# Shaping a nanobody against a DUF4180 protein

The starting design is a nanobody that sits against helices and neighbouring loops of its target, a DUF4180 domain-containing protein from Chloroflexota. All structures and binding outcomes here are computed predictions, and none comes from an experiment.

Target sequence: MADTLTTIQGVQMLVCAPDGKKLTGESEAVELIGETMYHGVDWILMPVERLDANFFQLKNRLAGHIIQKFVTYRKRLVILGDISSYVEQSSAFKAFVAETNRGTQIWFLKDLTELAARLEHMQQRECQ

Starting nanobody: EVQLVESGGGLVQAGGSLRLSCVASGITKISDLMAWYRQPPGNERDWVATIVGDDIDYADSVKGRFTVSRDNAKNTLYLQMNSLEPEDTATYYCWDYDRRIWGQGTLVTVSS

Folding the sequences together gives this model.
């Protein structure tokens, strides 16, 4: 499967295919960001299958480095899928996810239903 | 009106160097987030490099050979291309993120 441009709740996103190249470091992140700039897209939907286990190990700082590239290049990243096992195994990762989800730029969400709800809430606030 | 104009392209032998310029007019400052792309003949545009503030990132195919810089006083973005290869043959474009505008392009041809 290939990455696709899709509109979800009126927001155009680059939806990464689950079987695509893994996001193993900053180099893969910046290549993906470059692709989104060409298409004029600021949202990226990244399934958890595209991340390896090292992403979820906070002591190696990989998640922070990758996420910082998306923040630096003004991209919004949605990491989609079940991360409960990682959250249960690490209080540091649980806190990291909770703090990251309080913002609007990087979200860890379980499924598309949660994404749709989150986007609707954000849009209601912007329309006030 | 804002325009981006690339220059510095031309014919060069493999192993050679060229320096491209992208000059903005109609504004006093280019965007903090700028990029270079290239379009090989008969192909889609490929990402080359992006600069935001002091951060610069390169495509793997050009890393170590190409260098981006800018001169804010001159509203100019540069691409220094060293160790050029025939596969670097393309029309090179600059991109201003905030304004969502492309330059007109400058052709680089690398002969073997």
């Amino acid at each position: 499967m290939a990455d696709t441009l899709t509109t979800i709740q009126g927001v155009q996103m680059l939806v990464c295919a689950p079987d695509g190249k893994k996001l193993t470091g900053e180099s893969e992140a910046v290549e993906l960001i470059g692709e989104t700039m060409y298409h004029g897209v600021d949202w990226i939907l990244m399934p958890v299958e595209r991340l390896d286990a090292n992403f979820f190990q906070l002591k190696n700082r990989l998640a922070g480095h990758i996420i910082q590239k998306f923040v630096t290049y003004r991209k919004r990243l949605v990491i989609l899928g079940d991360i409960s096992s990682y959250v249960e195994q690490s209080s540091a990762f649980k806190a990291f996810v909770a703090e990251t989800n309080r913002g609007t730029q990087i979200w860890f969400l379980k499924d598309l239903t949660e994404l749709a709800a989150r986007l609707e809430h954000m849009q209601q606030r912007e329309c006030q | 009106e804002v325009q981006l104009v690339e220059s510095g392209g031309g014919l060069v032998q493999a192993g050679g160097s060229l320096r491209l310029s992208c000059v903005a007019s109609g504004i006093t400052k280019i965007s903090d987030l700028m990029a270079w792309y290239r379009q090989p003949p008969g192909n889609e545009r490929d990402w080359v490099a992006t600069i935001v503030g002091d951060d610069i990132d390169y495509a793997d195919s050009v890393k170590g050979r190409f260098t981006v810089s800018r001169d804010n006083a001159k509203n100019t973005l540069y691409l220094q291309m060293n160790s050029l290869e025939p596969e670097d043959t393309a029309t090179y474009y600059c991109w201003d993120y905030d304004r969502r505008i492309w330059g007109q392009g400058t052709l680089v041809t690398v002969s073997s």

Residues are numbered sequentially along each chain, without an antibody numbering scheme. The nanobody's framework supplies much of the contact: its Tyr37, Arg45 and Trp102 gather around target Tyr38, while its Trp47 covers target Val30, Glu31 and Gly34.

The three binding loops, or CDRs, add charge pairs. Asp32 in CDR1 forms a salt bridge with target Arg74, and Asp57 in CDR2 pairs with target Lys69. In CDR3, Asp98 and Arg100 meet target Arg74 and Asp42, respectively. Each design below is built on and compared with the baseline, the best design so far.

## CDR1 and CDR3 around target Arg74

What happens on changing the binder's aspartate 32 to glutamate, leucine 33 to isoleucine and isoleucine 56 to valine?

Result: These replacements are predicted to strengthen binding, and all three enter the baseline. The contacts do not explain why. Glu32 only grazes target Arg74, where Asp32 makes a salt bridge. Ile33 stays against target Tyr73 and Arg74 but leaves Met37, and Val56 gives up a faint contact with target Tyr73.

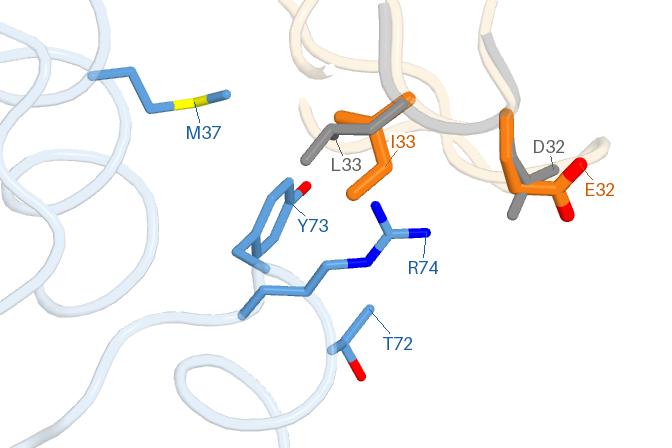
Leucine 33 to isoleucine and aspartate 32 to glutamate, with old side chains gray, new ones orange, and target Met37, Thr72, Tyr73 and Arg74 blue. Throughout, dashed lines are the polar contacts of just the one model drawn; a bond that most other predictions lack is treated as absent in the text.

How does the binder fare with isoleucine 33 to aspartate, tryptophan 95 to serine and tyrosine 97 to glutamate?

Result: Binding is predicted to weaken greatly, so the baseline stands. The design has no reliable placement on the target. In the baseline, Ile33 rests on target Tyr73 and Arg74, Trp95 brushes target Met37 and Tyr38, and Tyr97 now lies against target Met37 and Arg74. Removing so much nonpolar surface at once is a plausible cause.

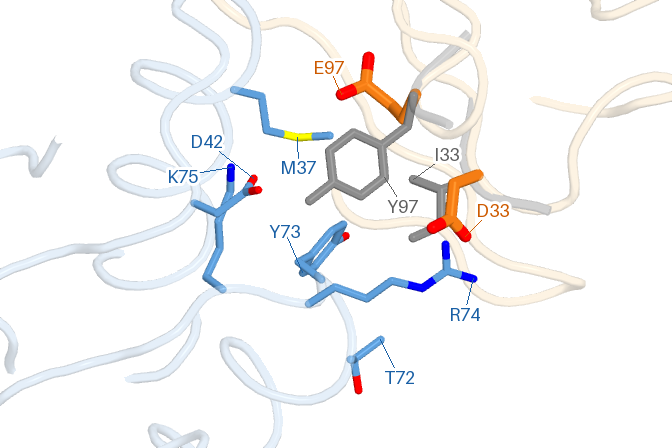
Tyrosine 97 to glutamate and isoleucine 33 to aspartate, overlaid on the earlier pose near target Met37, Tyr73, Arg74 and Lys75.

What about tyrosine 97 to aspartate on its own?

Result: This replacement is predicted to strengthen binding and is carried forward. Asp97 keeps the contact with target Met37 and trades packing against target Arg74 for a salt bridge with target Lys75. That attraction appears to outweigh the repulsion from target Asp42 nearby.

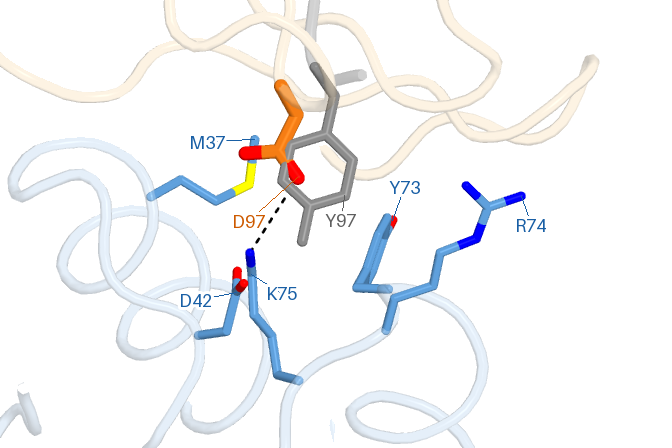
Tyrosine 97 to aspartate among target Met37, Asp42, Tyr73, Arg74 and Lys75.

What follows from returning glutamate 32 to aspartate while changing aspartate 98 to glycine?

Result: The pair is predicted to strengthen binding, and both join the baseline. Gly98 gives up the salt bridge with target Arg74, while Asp32 restores its own. That arginine may be better served from CDR1, or glycine may let CDR3 relax, but the two effects cannot be separated.

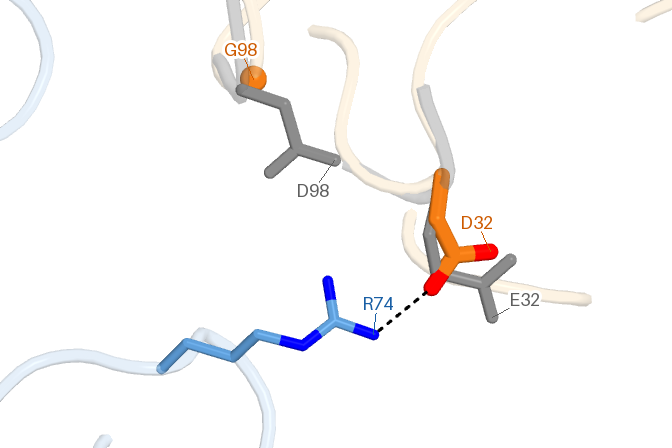
Glutamate 32 to aspartate and aspartate 98 to glycine beside target Arg74.

Where does the binder stand after isoleucine 33 to leucine and aspartate 97 to phenylalanine?

Result: Predicted binding weakens sharply, and neither is kept. No dependable pose emerges. Phenylalanine cannot reproduce the salt bridge from Asp97 to target Lys75, and the starting design accommodates Leu33, so position 97 is the likelier cause.

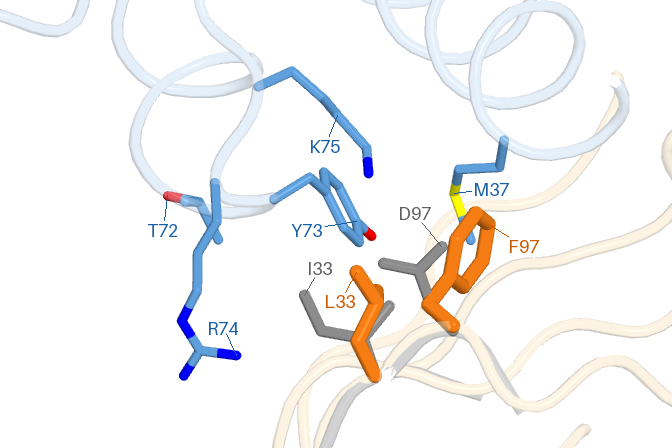
Aspartate 97 to phenylalanine and isoleucine 33 to leucine, set on the earlier pose by target Met37, Tyr73, Arg74 and Lys75.

## CDR2 at target Tyr73, and CDR3 at the target's loops

What does threonine 50 to aspartate do in CDR2?

Result: It is predicted to weaken binding substantially and is dropped. Both side chains lie against target Met37 and Tyr73, but Asp50 loses the backbone hydrogen bond that links Thr50 with that tyrosine. Farther away, binder Asp97 parts from target Lys75. Placing a charge against these largely nonpolar neighbours is probably costly, because it must shed water with little compensation.

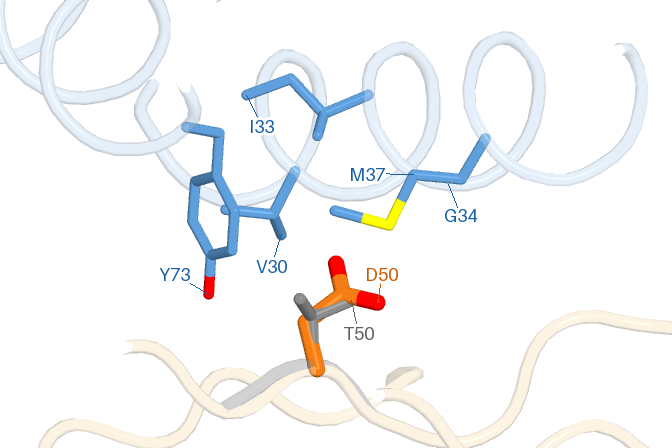
Threonine 50 to aspartate with target Val30, Gly34, Met37 and Tyr73.

How does CDR3 respond to arginine 100 to alanine?

Result: Much weaker binding is predicted, and Arg100 stays. The arginine lies along target Gly40, hydrogen bonds to its backbone and pairs with target Asp42, which seems well worth sitting near the like charge of target Lys75. The short alanine makes no lasting contact. Binder Val52 also loses target Thr72, and binder Asp97 loses its salt bridge with target Lys75.

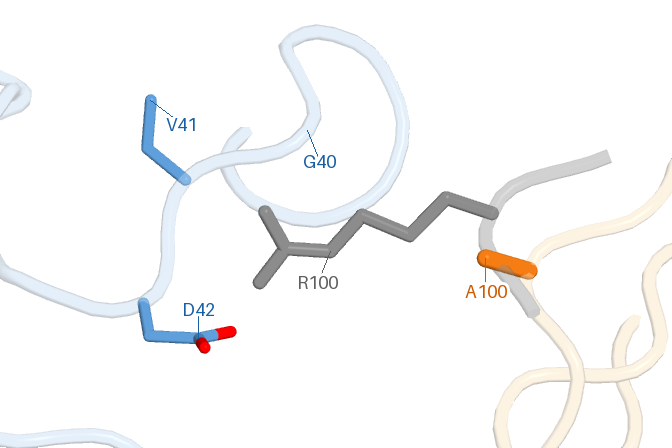
Arginine 100 to alanine beside target Gly40, Val41 and Asp42.

What comes of combining aspartate 57 to methionine with aspartate 97 to arginine?

Result: The combination is predicted to weaken binding severely and is set aside. Its position on the target is uncertain, so the clues come from the baseline. There, Asp57 touches target Val30, hydrogen bonds to target Tyr73 and pairs with target Lys69. Methionine could offer only the packing, while Arg97 would bring a positive charge toward target Lys75.

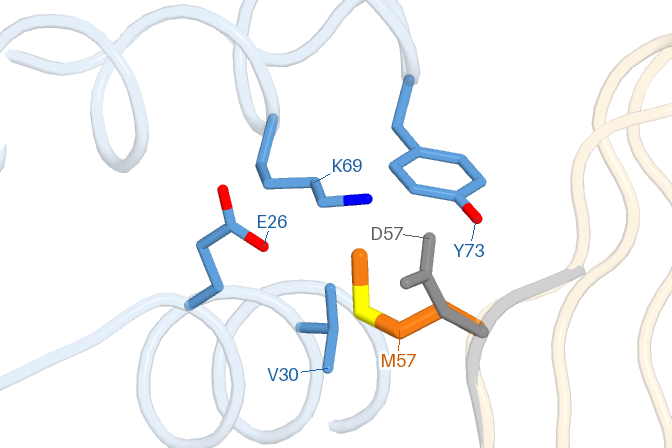
Aspartate 57 to methionine, superimposed on the earlier pose with target Glu26, Val30, Lys69 and Tyr73.

What if the replacements are aspartate 32 to glutamine and tryptophan 95 to lysine?

Result: Predicted binding falls far below the baseline, which is retained. Asp32 pairs with target Arg74 and Trp95 rests on target Met37, but neither successor holds a contact. The nanobody shifts, separating its Ile33 from target Arg74 and costing its Tyr37 the packing on target Gly34. The salt bridge from binder Asp97 to target Lys75 also breaks, so the disruption reaches well beyond the replaced residues.

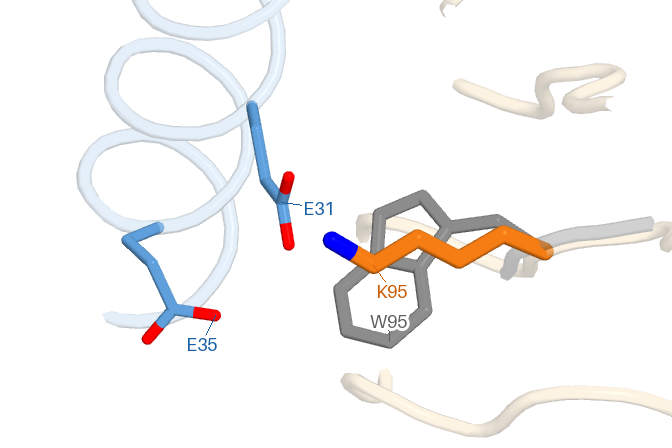
Tryptophan 95 to lysine near target Glu31 and Glu35, with the old binder overlaid on the new pose.

How does aspartate 97 to methionine perform alone?

Result: This single replacement is predicted to weaken binding greatly, so Asp97 remains. No trustworthy bound arrangement is found. Methionine could plausibly touch target Met37 but cannot pair with target Lys75, suggesting that this baseline depends on the charge. Uncharged Tyr97 is tolerated in the earlier designs, though those still have Asp98 next door.

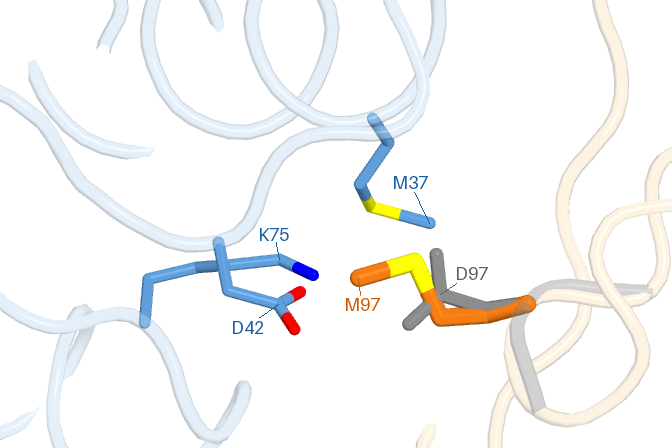
Aspartate 97 to methionine, placed on the earlier pose among target Met37, Asp42 and Lys75.

What is the effect of aspartate 57 to tyrosine with aspartate 97 to tryptophan?

Result: A steep weakening of binding is predicted, and the baseline is unchanged. The nanobody cannot be positioned with confidence. The large aromatic rings displace the acidic partners of target Lys69 and Lys75, and they may also crowd the interface.

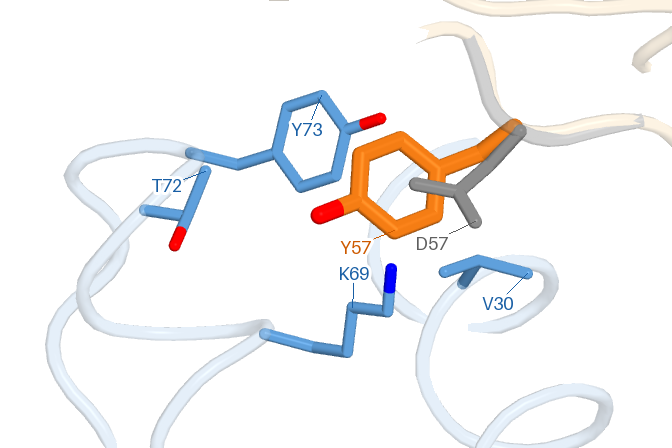
Aspartate 57 to tyrosine, overlaid on the earlier pose with target Val30, Lys69, Thr72 and Tyr73.

And alanine 35 to tyrosine together with arginine 100 to phenylalanine?

Result: This design is predicted to bind far more weakly and is not adopted. Its pose is unresolved. Phenylalanine lacks the charge and hydrogen bond donors that Arg100 offers target Asp42 and Gly40. Binder Ala35 only skims target Met37, and a tyrosine may not fit there. Either replacement, or both, could be responsible.

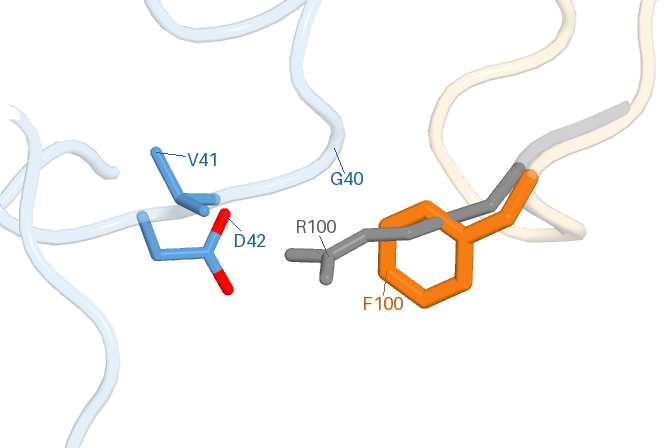
Arginine 100 to phenylalanine, set on the earlier pose beside target Gly40, Val41 and Asp42.

## Around target Met37, Lys69 and Tyr73

What do threonine 50 to leucine and aspartate 97 to leucine do together?

Result: They are predicted to weaken binding by a wide margin, and both are discarded. No convincing pose is obtained. Thr50 and Asp97 both touch target Met37, but each also has a polar link, to target Tyr73 and Lys75 respectively. Extra hydrophobic surface is apparently no substitute for that mix.

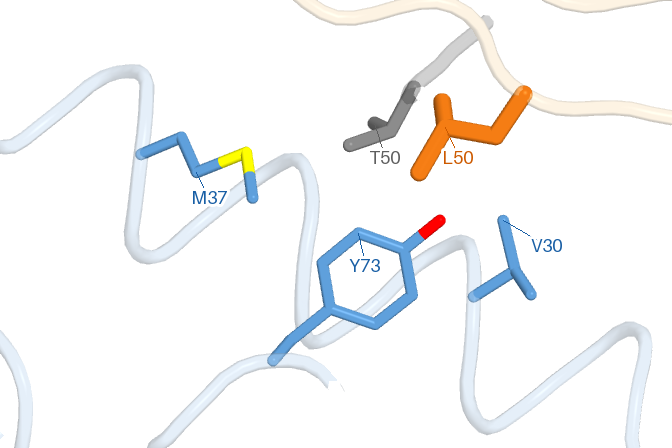
Threonine 50 to leucine with target Val30, Met37 and Tyr73.

How does isoleucine 33 to leucine fare alongside aspartate 55 to glutamate?

Result: Binding is predicted to strengthen, making this the new baseline. Asp55 has no consistent partner, whereas Glu55, one carbon longer, reaches target Lys69 to form a salt bridge. Leu33 stays on target Tyr73 and exchanges target Arg74 for Met37, a natural neighbour for a hydrophobic side chain. Binder Asp57 also gains a backbone hydrogen bond with target Tyr73. Both replacements may contribute.

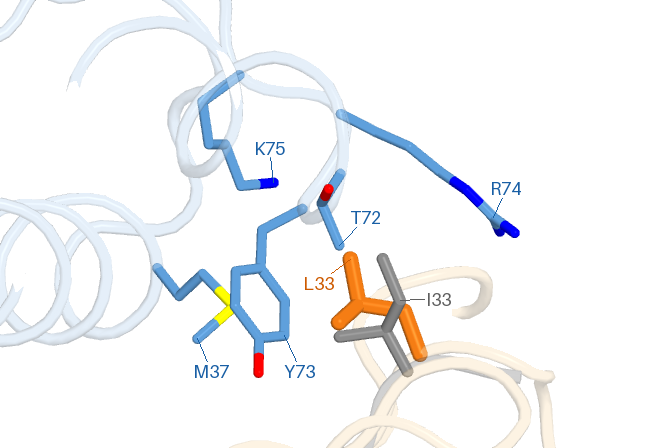
Isoleucine 33 to leucine among target Met37, Thr72, Tyr73, Arg74 and Lys75.

What happens with leucine 33 to threonine, alanine 35 to glycine and glutamate 55 to aspartate?

Result: The trio is predicted to weaken binding markedly, and the baseline holds. Thr33 keeps target Met37 but loses Tyr73, Gly35 loses its light touch on target Met37, and Asp55 merely brushes target Tyr73 instead of pairing with Lys69. Binder Asp32 and Val52 also lose their links to target Arg74 and Thr72, and binder Asp57 loses its new backbone hydrogen bond. The smaller residues seem to loosen the fit.

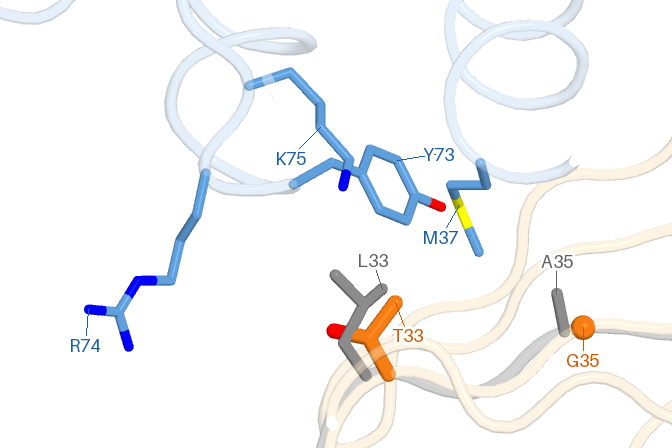
Leucine 33 to threonine and alanine 35 to glycine near target Met37, Tyr73, Arg74 and Lys75.

What is the outcome of aspartate 32 to asparagine, threonine 50 to arginine and aspartate 57 to glycine?

Result: Predicted binding weakens drastically, and none is kept. The design finds no well-defined place on the target. It removes acidic partners of target Arg74 and Lys69 and puts a long, charged side chain where Thr50 nestles against target Met37 and Tyr73. Any of these could contribute.

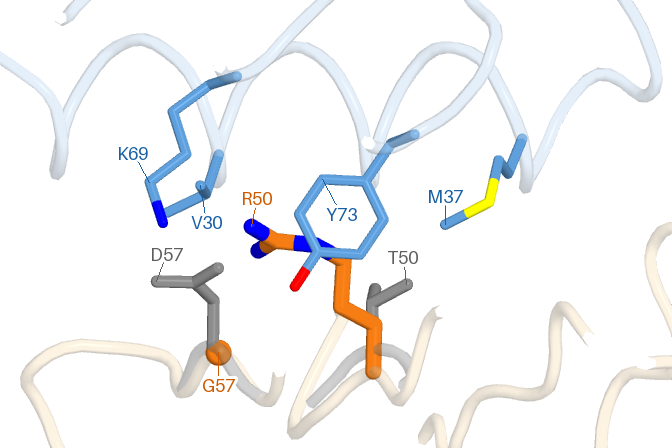
Threonine 50 to arginine and aspartate 57 to glycine, overlaid on the earlier pose with target Val30, Met37, Lys69 and Tyr73.

## The assembled interface

The best design overall is the baseline that gains Glu55 and regains Leu33. It is predicted to bind far more strongly than the start, and its modelled interface is a confident one. The net replacements are aspartate 55 to glutamate, isoleucine 56 to valine, tyrosine 97 to aspartate and aspartate 98 to glycine.

Final nanobody: EVQLVESGGGLVQAGGSLRLSCVASGITKISDLMAWYRQPPGNERDWVATIVGDEVDYADSVKGRFTVSRDNAKNTLYLQMNSLEPEDTATYYCWDDGRRIWGQGTLVTVSS

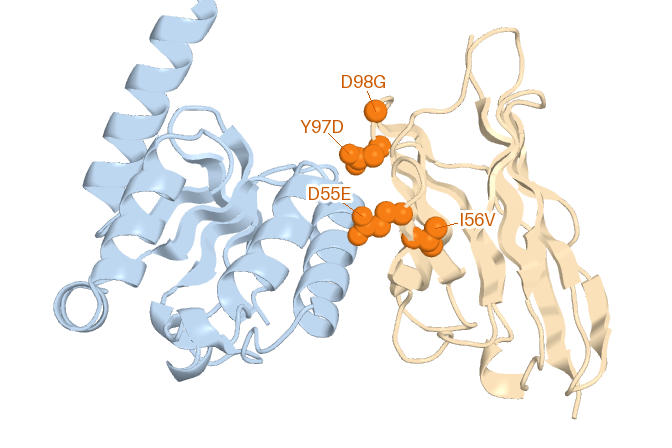
The whole final complex, with the target pale blue, the binder pale orange and side chains that differ from the start as orange spheres.

The predictions favor an uncharged, close-fitting centre. Binder Leu33 and the small Thr50 cover target Met37 and Tyr73, flanked by binder Val52 and Trp95. Framework Tyr37, Arg45, Trp47 and Trp102 cover the target helix from Val30 to Tyr38, though no design varies them.

Around that centre, the predictions favor complementary charges with suitable reach: binder Asp32 for target Arg74, binder Glu55 and Asp57 for target Lys69, binder Asp97 for target Lys75, and binder Arg100 for target Asp42 and the Gly40 backbone.

Single replacements give the clearest warnings, against an acid at binder position 50, a hydrophobic substitute for Asp97 and trimming Arg100 to alanine. With less certainty, because the replacements come in groups, the predictions also argue against removing the binder's acids at 32 and 57, shrinking its residues at 33 and 35, or exchanging Trp95 for a polar side chain.